# Reshaping an antibody interface against a peptidoglycan endopeptidase family protein

The target was a peptidoglycan DD-metalloendopeptidase family protein from Buchnera aphidicola: MKFFYNYSIKNDGIEISGTQGQSIFASSKGKVVYIGDIFKIYGKLIIIKHDNNYLSIYGFNKNIFVKLNDQVYENQKISTMGYSNNNLAKLYFEIRFQGNPINLLNLFPNIRLKKY

The starting antibody Fv, its heavy (H:) and light (L:) chains each numbered sequentially, was: VH: QVQLQQSDAELVKPGASVKISCKASGYTTMFFQLHWVKQKPEQGLEWIGYIDLDDLDPKYNEKFKGKATLTADKSSSTAYMQLNSLTSEDSAVYFCKMNVGSYWGQGTTLTVSS VL: DIVMTQSQKFMSTSLGNRVSVTCKASQNDVFFVAWFQQKPGQSPKTLIYSFDIKGSGVPDRFTGSGSGTDFTLTINNVQSEDLAEYFCQQNMFGPWTFGGGTKLEIK

The two are predicted to dock like this:
Amino acid sequence: MKFFYNYSIKNDGIEISGTQGQSIFASSKGKVVYIGDIFKIYGKLIIIKHDNNYLSIYGFNKNIFVKLNDQVYENQKISTMGYSNNNLAKLYFEIRFQGNPINLLNLFPNIRLKKY
Amino acid sequence: QVQLQQSDAELVKPGASVKISCKASGYTTMFFQLHWVKQKPEQGLEWIGYIDLDDLDPKYNEKFKGKATLTADKSSSTAYMQLNSLTSEDSAVYFCKMNVGSYWGQGTTLTVSS
Amino acid sequence: DIVMTQSQKFMSTSLGNRVSVTCKASQNDVFFVAWFQQKPGQSPKTLIYSFDIKGSGVPDRFTGSGSGTDFTLTINNVQSEDLAEYFCQQNMFGPWTFGGGTKLEIK
Repeated sequence: MKFFYNYSIKNDGIEISGTQGQSIFASSKGKVVYIGDIFKIYGKLIIIKHDNNYLSIYGFNKNIFVKLNDQVYENQKISTMGYSNNNLAKLYFEIRFQGNPINLLNLFPNIRLKKY
Repeated sequence: QVQLQQSDAELVKPGASVKISCKASGYTTMFFQLHWVKQKPEQGLEWIGYIDLDDLDPKYNEKFKGKATLTADKSSSTAYMQLNSLTSEDSAVYFCKMNVGSYWGQGTTLTVSS
Repeated sequence: DIVMTQSQKFMSTSLGNRVSVTCKASQNDVFFVAWFQQKPGQSPKTLIYSFDIKGSGVPDRFTGSGSGTDFTLTINNVQSEDLAEYFCQQNMFGPWTFGGGTKLEIK
């Protein structure tokens, strides 16, 4: 996964701008524990369970190349970027630890990020 | 391990304000958000909001905007919740809770007596 | 707001039995559901995260499960120290909301 300079804080995660069809990669090895689109605010959603009680959440997917219970490796292509509800090409990204969302900017303090 | 120590119980008059503290101790600096929860005796729990101790950016349940103000002192690892314009409906036990683990404060009982 | 409904306010059981505390979400696929235990006069304790992930130090007799809108905390081999009130919570959409609680009595 890449952190881009063009992001905004949304709900409990971040939205990263990009282009439709851009590859989306798993942030770390893990197991796919959810694929669905019931939560309209996030579009098509993938949730991956990692070691040490971490989950990563990927929203606004266009094409999804993984299935429920798949094992994925770090940087494995899992989907392509789709559109948000405002018709903008975006990735919604969130990390949870022990079920609670965490502040991504605290996780990566040395990464140069633009805030909006 | 992490411990959350809350300030003592308060007895206050209607219309006053109160400031409840929650001091964190231990070695956990990553993912450090303190949540506040209200509990009335015959009612469940209500989430008030949280504050991130790294960027000091509070978030609120809309129901509590204007009632609660969340602040923190990063250097002392202490979060504060101020409750304004107190009424009997604000009488409750208030808990702070860390965003990770099972770390809850001991609770602070607030009694608003007319 | 997402309403979490615990339809049973009270449950009674005997030592060694199995009990199930239920919680229903007001909409489908609320994935992030937690369970808390609150013993009389104490602070809540987290038992379960993300509907089926056990918290640190939680005995094996506690398990969480969920499907659709329905979530269950199961306590196997109930012990006397399990006398408590049990709450579900969703923390997927703000504001985070709790169920009304279920008080477990042990006879």

All structures and binding effects described here were predicted by computation, not measured at the bench.

## H:Q33->V, H:D55->L and L:Q27->W

The first variant made three peripheral polar residues hydrophobic. H:Q33 had grazed target P101 and N103, H:D55 target N103, and L:Q27 target F39. It ranked far lower than the start, which remained the parent sequence. No reliable complex emerged to show which swap was responsible.

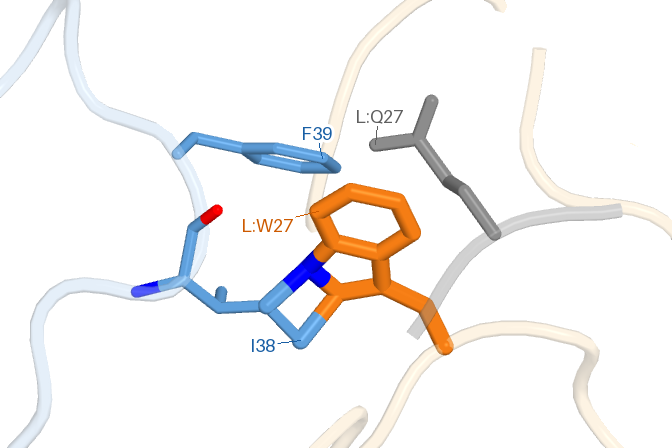
L:Q27->W beside target I38 and F39, with the old side chain gray, the new one orange and target residues blue. The close-ups each come from a single predicted structure, whose polar contacts are dashed; the text follows the consensus of the predictions, so the two can differ.

## H:D52->E, H:K59->H and L:F31->N

H:D52 had hydrogen-bonded to target N103, H:K59 had brushed target N11, and L:F31 in CDR-L1 had rested against target V33, Y34 and I47. The calculation strongly disfavored this variant and could not place it confidently. A small amide plausibly suited that hydrophobic patch less than a phenyl ring did.

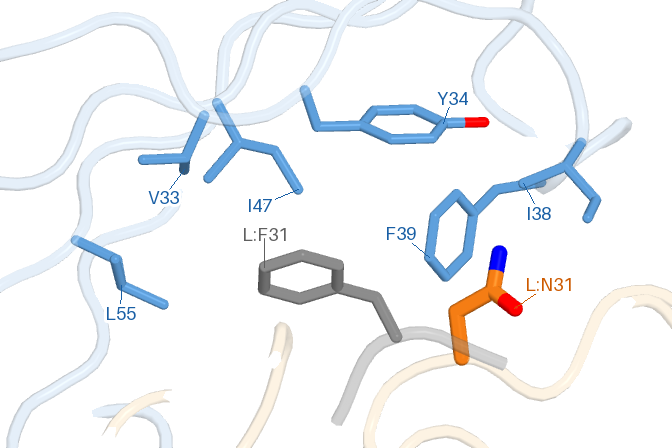
L:F31->N among target V33, Y34, I47 and neighbors.

## H:F31->N, H:G101->N and L:F32->L

H:F31 had no steady partner, the H:G101 backbone had bonded to target Q98, and L:F32 had nestled among target I47, L55, I57 and R96. The ranking fell steeply. The pose was uncertain, but leucine may have covered the patch less fully than the ring.

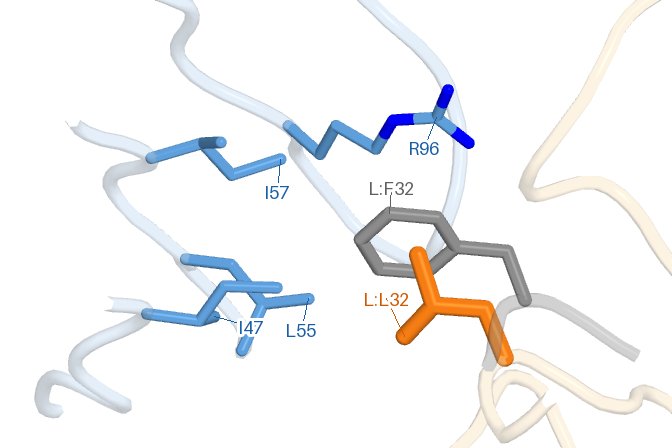
L:F32->L with target I47, L55, I57 and R96.

## H:D54->A, L:F31->Y and L:Y49->F

H:D54 had leaned on target N106, L:F31 on its hydrophobic patch, and framework residue L:Y49 on target Q98 and G99. This variant ranked lower. L:Y31 gained a hydrogen bond to the target V33 backbone but lost I47, L:F49 kept only target Q98, and H:A54 hardly reached target N106. The new bond apparently did not repay the lost packing.

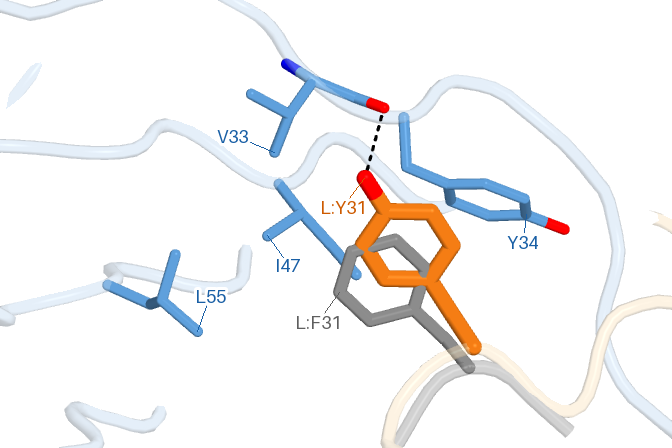
L:F31->Y with target V33, Y34, I47 and L55.

## L:V30->I, L:F31->Y and L:F32->L

These swaps sat side by side in CDR-L1, where L:V30 had skimmed target F39 and both phenylalanines had met target I47. The calculation disfavored the combination and gave no dependable pose. Even conservative swaps may have disturbed the fit of the paired rings.

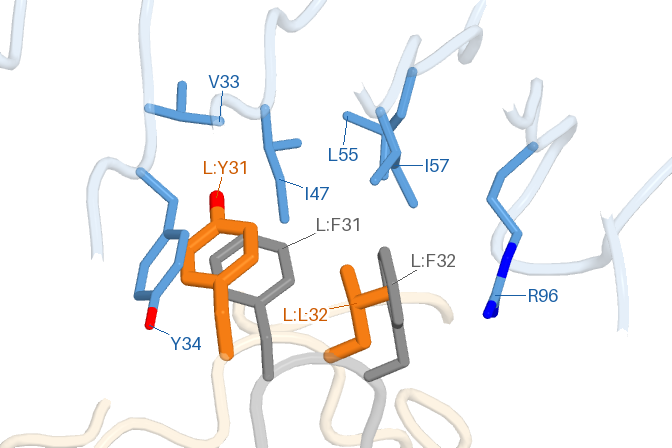
L:F32->L and L:F31->Y near target V33, Y34, I47 and I57.

## H:N99->D, H:G101->N, L:D29->L and L:F31->V

In CDR-H3, the backbones of H:N99 and H:G101 had bonded to target N100 and Q98, respectively. L:D29 had lain against target I38 and F39, and L:F31 against V33, Y34 and I47. The variant ranked lower, with its geometry unresolved. Losing the L:F31 ring was one possible cause among four.

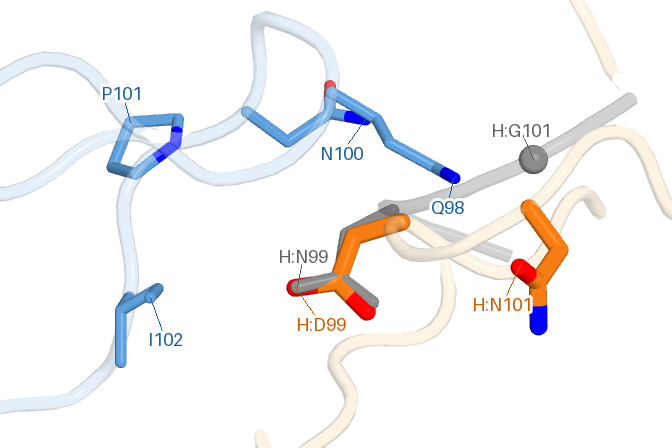
H:N99->D and H:G101->N beside target Q98, N100 and P101.

## H:M30->I, H:Y50->L and H:N99->Y

H:M30 and H:Y50 had only just reached target L107 and D12, respectively, while H:N99 had made its backbone bond to target N100. This set was heavily disfavored. Tyrosine might have crowded CDR-H3, though there was no trustworthy structure to confirm it.

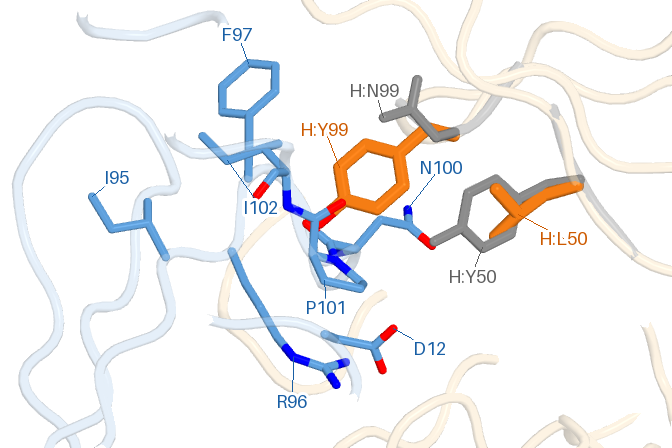
H:N99->Y and H:Y50->L, laid onto the parent's pose, near target D12, N100 and P101.

## L:Y49->E, L:S50->D and L:F93->W

L:Y49 had covered target Q98 and G99, and L:S50 had grazed target L55 and G99. L:F93 in CDR-L3 had met target F39, I41 and Y42. The variant ranked much lower and found no convincing placement. Two acids near a partly hydrophobic surface could have been costly, as could the larger ring.

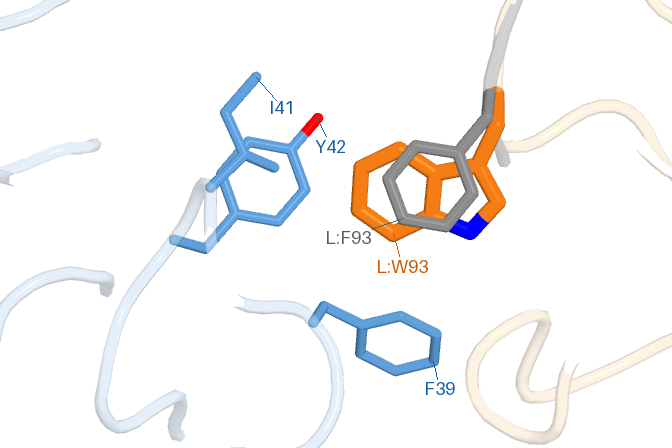
L:F93->W, laid onto the parent's pose, with target F39, I41 and Y42.

## H:V100->N, H:G101->S and L:N28->S

H:V100 had touched target F97, the H:G101 backbone had bonded to target Q98, and L:N28 had touched target I38. The calculation disfavored these swaps and left the contacts uncertain. Polar asparagine was perhaps a poor neighbor for the target F97 ring.

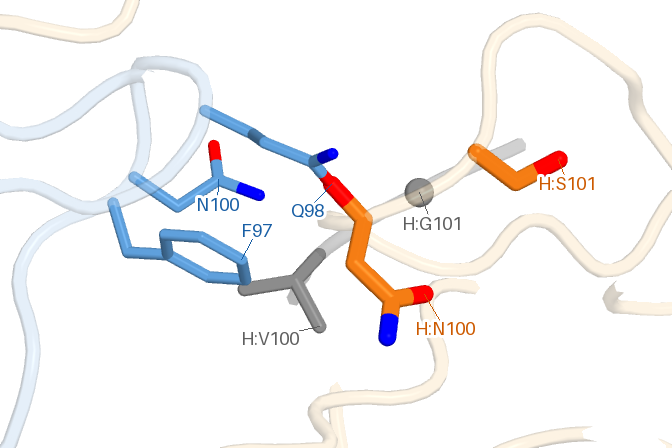
H:V100->N and H:G101->S beside target F97, Q98 and N100.

## L:D29->L, L:V30->E and L:W96->L

L:D29 had contacted target I38 and F39, L:V30 had skimmed F39, and L:W96 had rested on target P101. The ranking was about unchanged, so the parent sequence stayed. Neither leucine held a steady contact, and L:F32 lost target L55 and I57. However, L:E30 reached target Y34 and I38, and CDR-L2 picked up target V33, K49 and N53. Gains and losses seemingly cancelled.

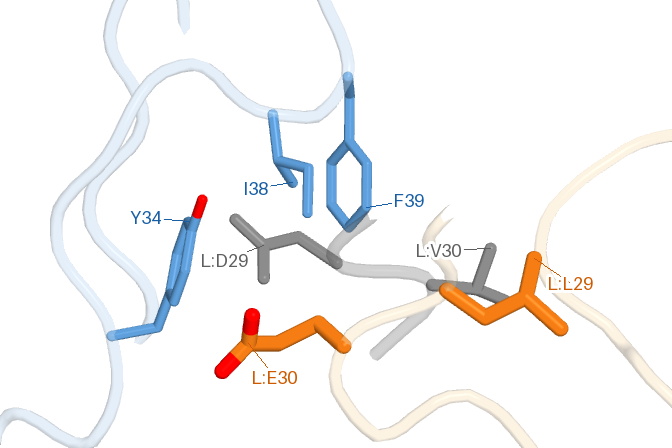
L:D29->L and L:V30->E with target Y34, I38 and F39.

## H:F31->N, H:G101->Y and L:F93->I

H:F31 had lacked a steady contact, H:G101 had offered its backbone to target Q98, and L:F93 had spanned target F39, I41 and Y42. This variant ranked higher and became the parent sequence.

H:N31 hydrogen-bonded to target N106, H:Y101 kept the backbone bond, and L:I93 retained target F39 and I41. New bonds joined L:D29 to target Y34 and the L:M92 backbone to target Y42. The smaller, still hydrophobic isoleucine may have let the light chain settle, although no swap was tested alone.

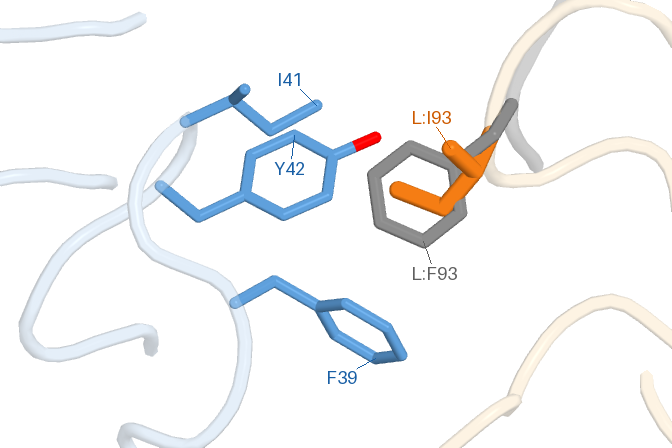
L:F93->I with target F39, I41 and Y42.

## H:Y101->I, L:Q27->L and L:D29->E

In the new parent, the H:Y101 backbone had bonded to target Q98 and L:Q27 had pressed against target F39. L:D29 had bonded to target Y34 while touching I38. The calculation strongly disfavored the variant. Glutamate's extra carbon might have misplaced the carboxylate, but the pose was too uncertain to tell.

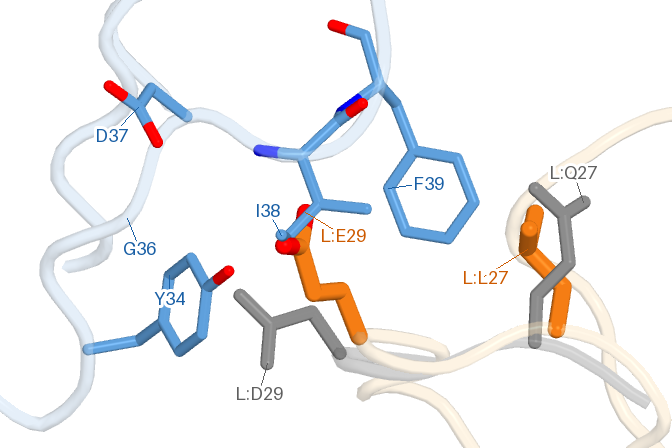
L:D29->E and L:Q27->L, laid onto the parent's pose, near target Y34, I38 and F39.

## L:N91->S, L:I93->F and L:W96->L

Within CDR-L3, L:N91 had hydrogen-bonded to target R96, G99 and N100. L:I93 had met target F39 and I41, and L:W96 target P101. These swaps ranked far lower, without a reliable complex. Serine was probably too short to maintain asparagine's network, and the other swaps may have added to the cost.

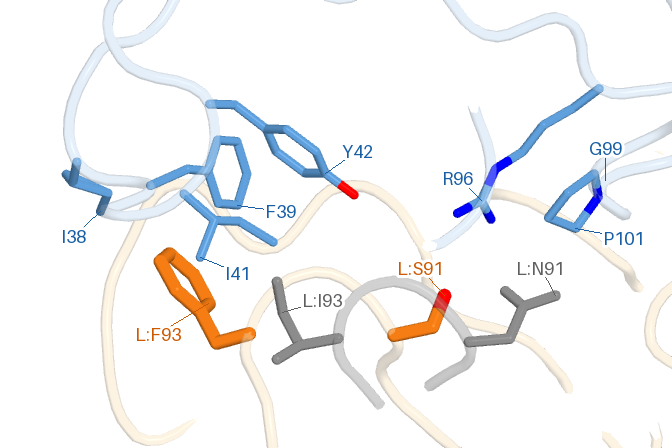
L:N91->S and L:I93->F near target F39, I41, R96 and G99.

## H:N31->D, H:D54->N and H:V100->A

H:N31 had bonded to target N106, which H:D54 only grazed, and H:V100 had touched target F97. The calculation favored this variant, making it the parent sequence.

H:D31 let go of target N106, but H:N54 bonded to it and H:F32 packed against it. H:D55 gained a bond to target N103, and H:A100 still reached target F97. The amide of H:N54, able to donate as well as accept hydrogen bonds, may have suited this polar edge.

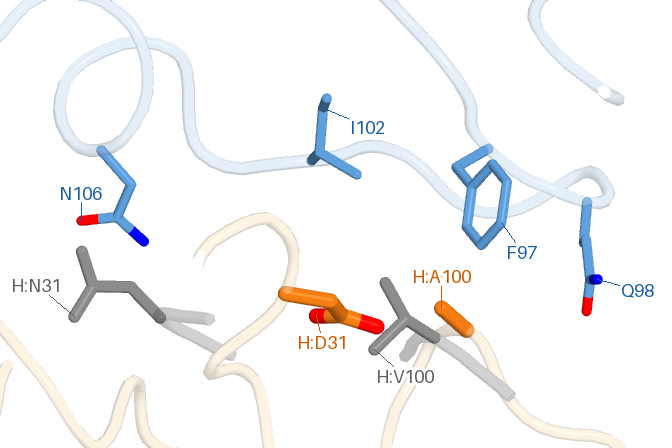
H:V100->A and H:N31->D with target F97, Q98, I102 and N106.

## H:F32->Y, H:D55->S and L:Y49->F

H:F32 had lain against target N106, and H:D55 had bonded to target N103. L:Y49 had bonded to target N53 while covering Q98 and G99. The variant ranked about level and was not carried forward. H:Y32 kept its contact, both bonds disappeared, and L:I53 shifted from target K49 to N53 and Q98. Those bonds appeared dispensable, or else new packing offset them.

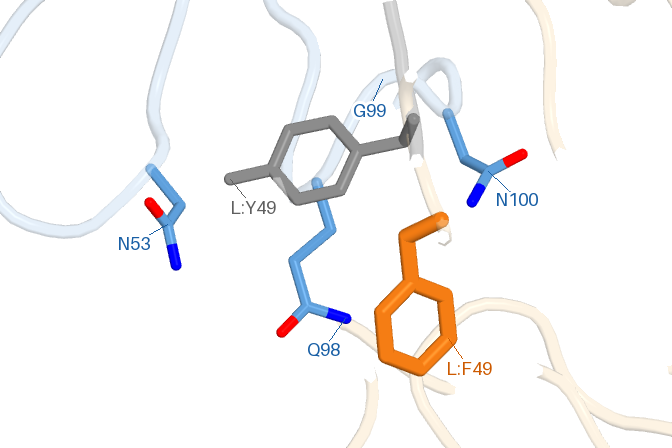
L:Y49->F with target N53, Q98, G99 and N100.

## H:D31->F, H:Y50->N, H:N99->P and L:G94->Y

Neither H:D31 nor L:G94 had a steady partner, and H:Y50 had brushed target D12. H:N99 had bonded to target N100 and the P101 backbone. The combination ranked higher and took over as the parent sequence.

L:Y94 packed against target D12 and hydrogen-bonded to it, while H:P99 kept the backbone bond to target N100. H:F31 and H:N50 made no lasting contact, and CDR-H2 lost its bonds to target N103 and N106. Shrinking H:Y50 possibly made room for the new tyrosine, and proline may have stiffened CDR-H3.

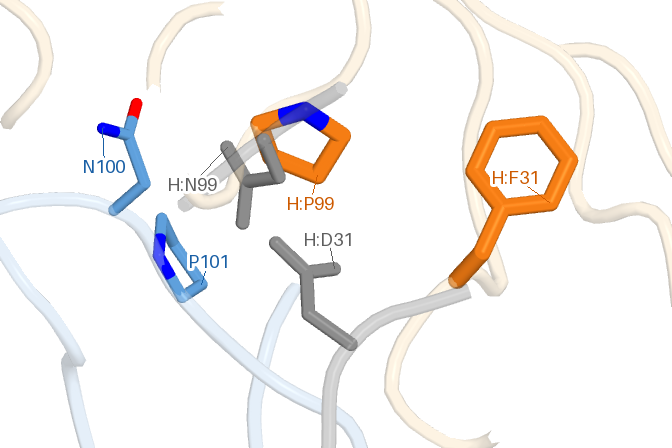
H:N99->P and H:D31->F with target N100 and P101.

## H:T29->S, H:F32->P, L:D29->I and L:N91->S

The H:T29 backbone had bonded to target N106, and H:F32 had grazed target N103 and N106. L:D29 had bonded to target Y34, and L:N91 to target R96, G99 and N100. This variant was disfavored.

L:I29 merely skimmed target F39, and L:S91 kept only its backbone bond to target R96. H:S29 loosened from target N106, although H:P32 packed there and CDR-H2 regained hydrogen bonds. The light-chain losses probably outweighed those gains.

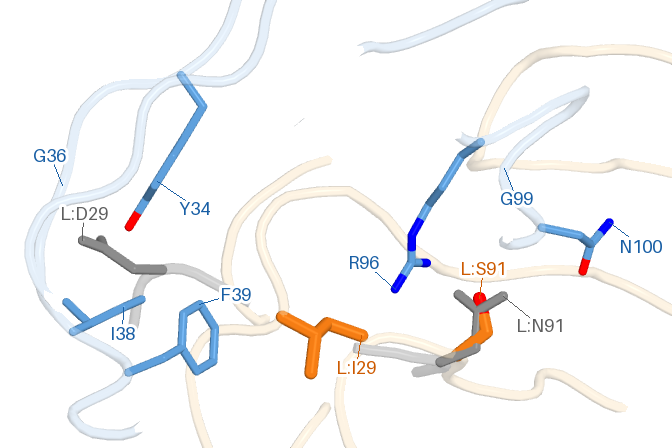
L:N91->S and L:D29->I near target Y34, R96, G99 and N100.

## The resulting design and what this target wanted

The best design was the variant that introduced L:G94->Y, and its predicted binding ranked far higher than the start's. It carried H:Y50->N, H:D54->N, H:N99->P, H:V100->A, H:G101->Y, L:F93->I and L:G94->Y, with H:F31 restored.

Its sequence was: VH: QVQLQQSDAELVKPGASVKISCKASGYTTMFFQLHWVKQKPEQGLEWIGNIDLNDLDPKYNEKFKGKATLTADKSSSTAYMQLNSLTSEDSAVYFCKMPAYSYWGQGTTLTVSS VL: DIVMTQSQKFMSTSLGNRVSVTCKASQNDVFFVAWFQQKPGQSPKTLIYSFDIKGSGVPDRFTGSGSGTDFTLTINNVQSEDLAEYFCQQNMIYPWTFGGGTKLEIK

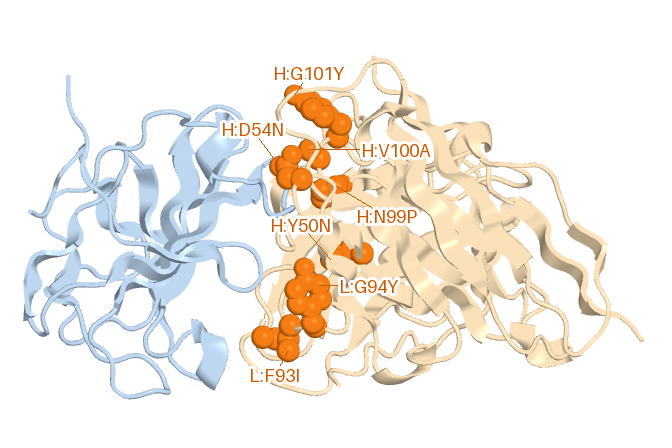
The whole final complex, with the target pale blue, the binder pale orange and side chains that differ from the start as orange spheres.

The predictions favored an interface carried mainly by the light chain. Aromatic L:F31 and L:F32 covered the target's hydrophobic surface around V33, I47 and I57, while nonpolar L:M92 and L:I93 met target F39, I41 and Y42. Polar anchors accompanied them: a short acid, L:D29, for target Y34, an amide, L:N91, for target G99 and N100, and a tyrosine, L:Y94, for target D12.

In the heavy chain, the predictions favored backbone bonds to target N100 and Q98, supplied by H:P99 and H:Y101, whose ring also met target F97. Bonds to target N103 and N106 seemed more negotiable.

Because swaps always came in groups, the warnings remained inferences. The calculation favored keeping both CDR-L1 phenylalanines, and avoiding a shorter L:N91, paired acids at L:Y49 and L:S50, or a replacement for L:D29 once it had bonded to target Y34.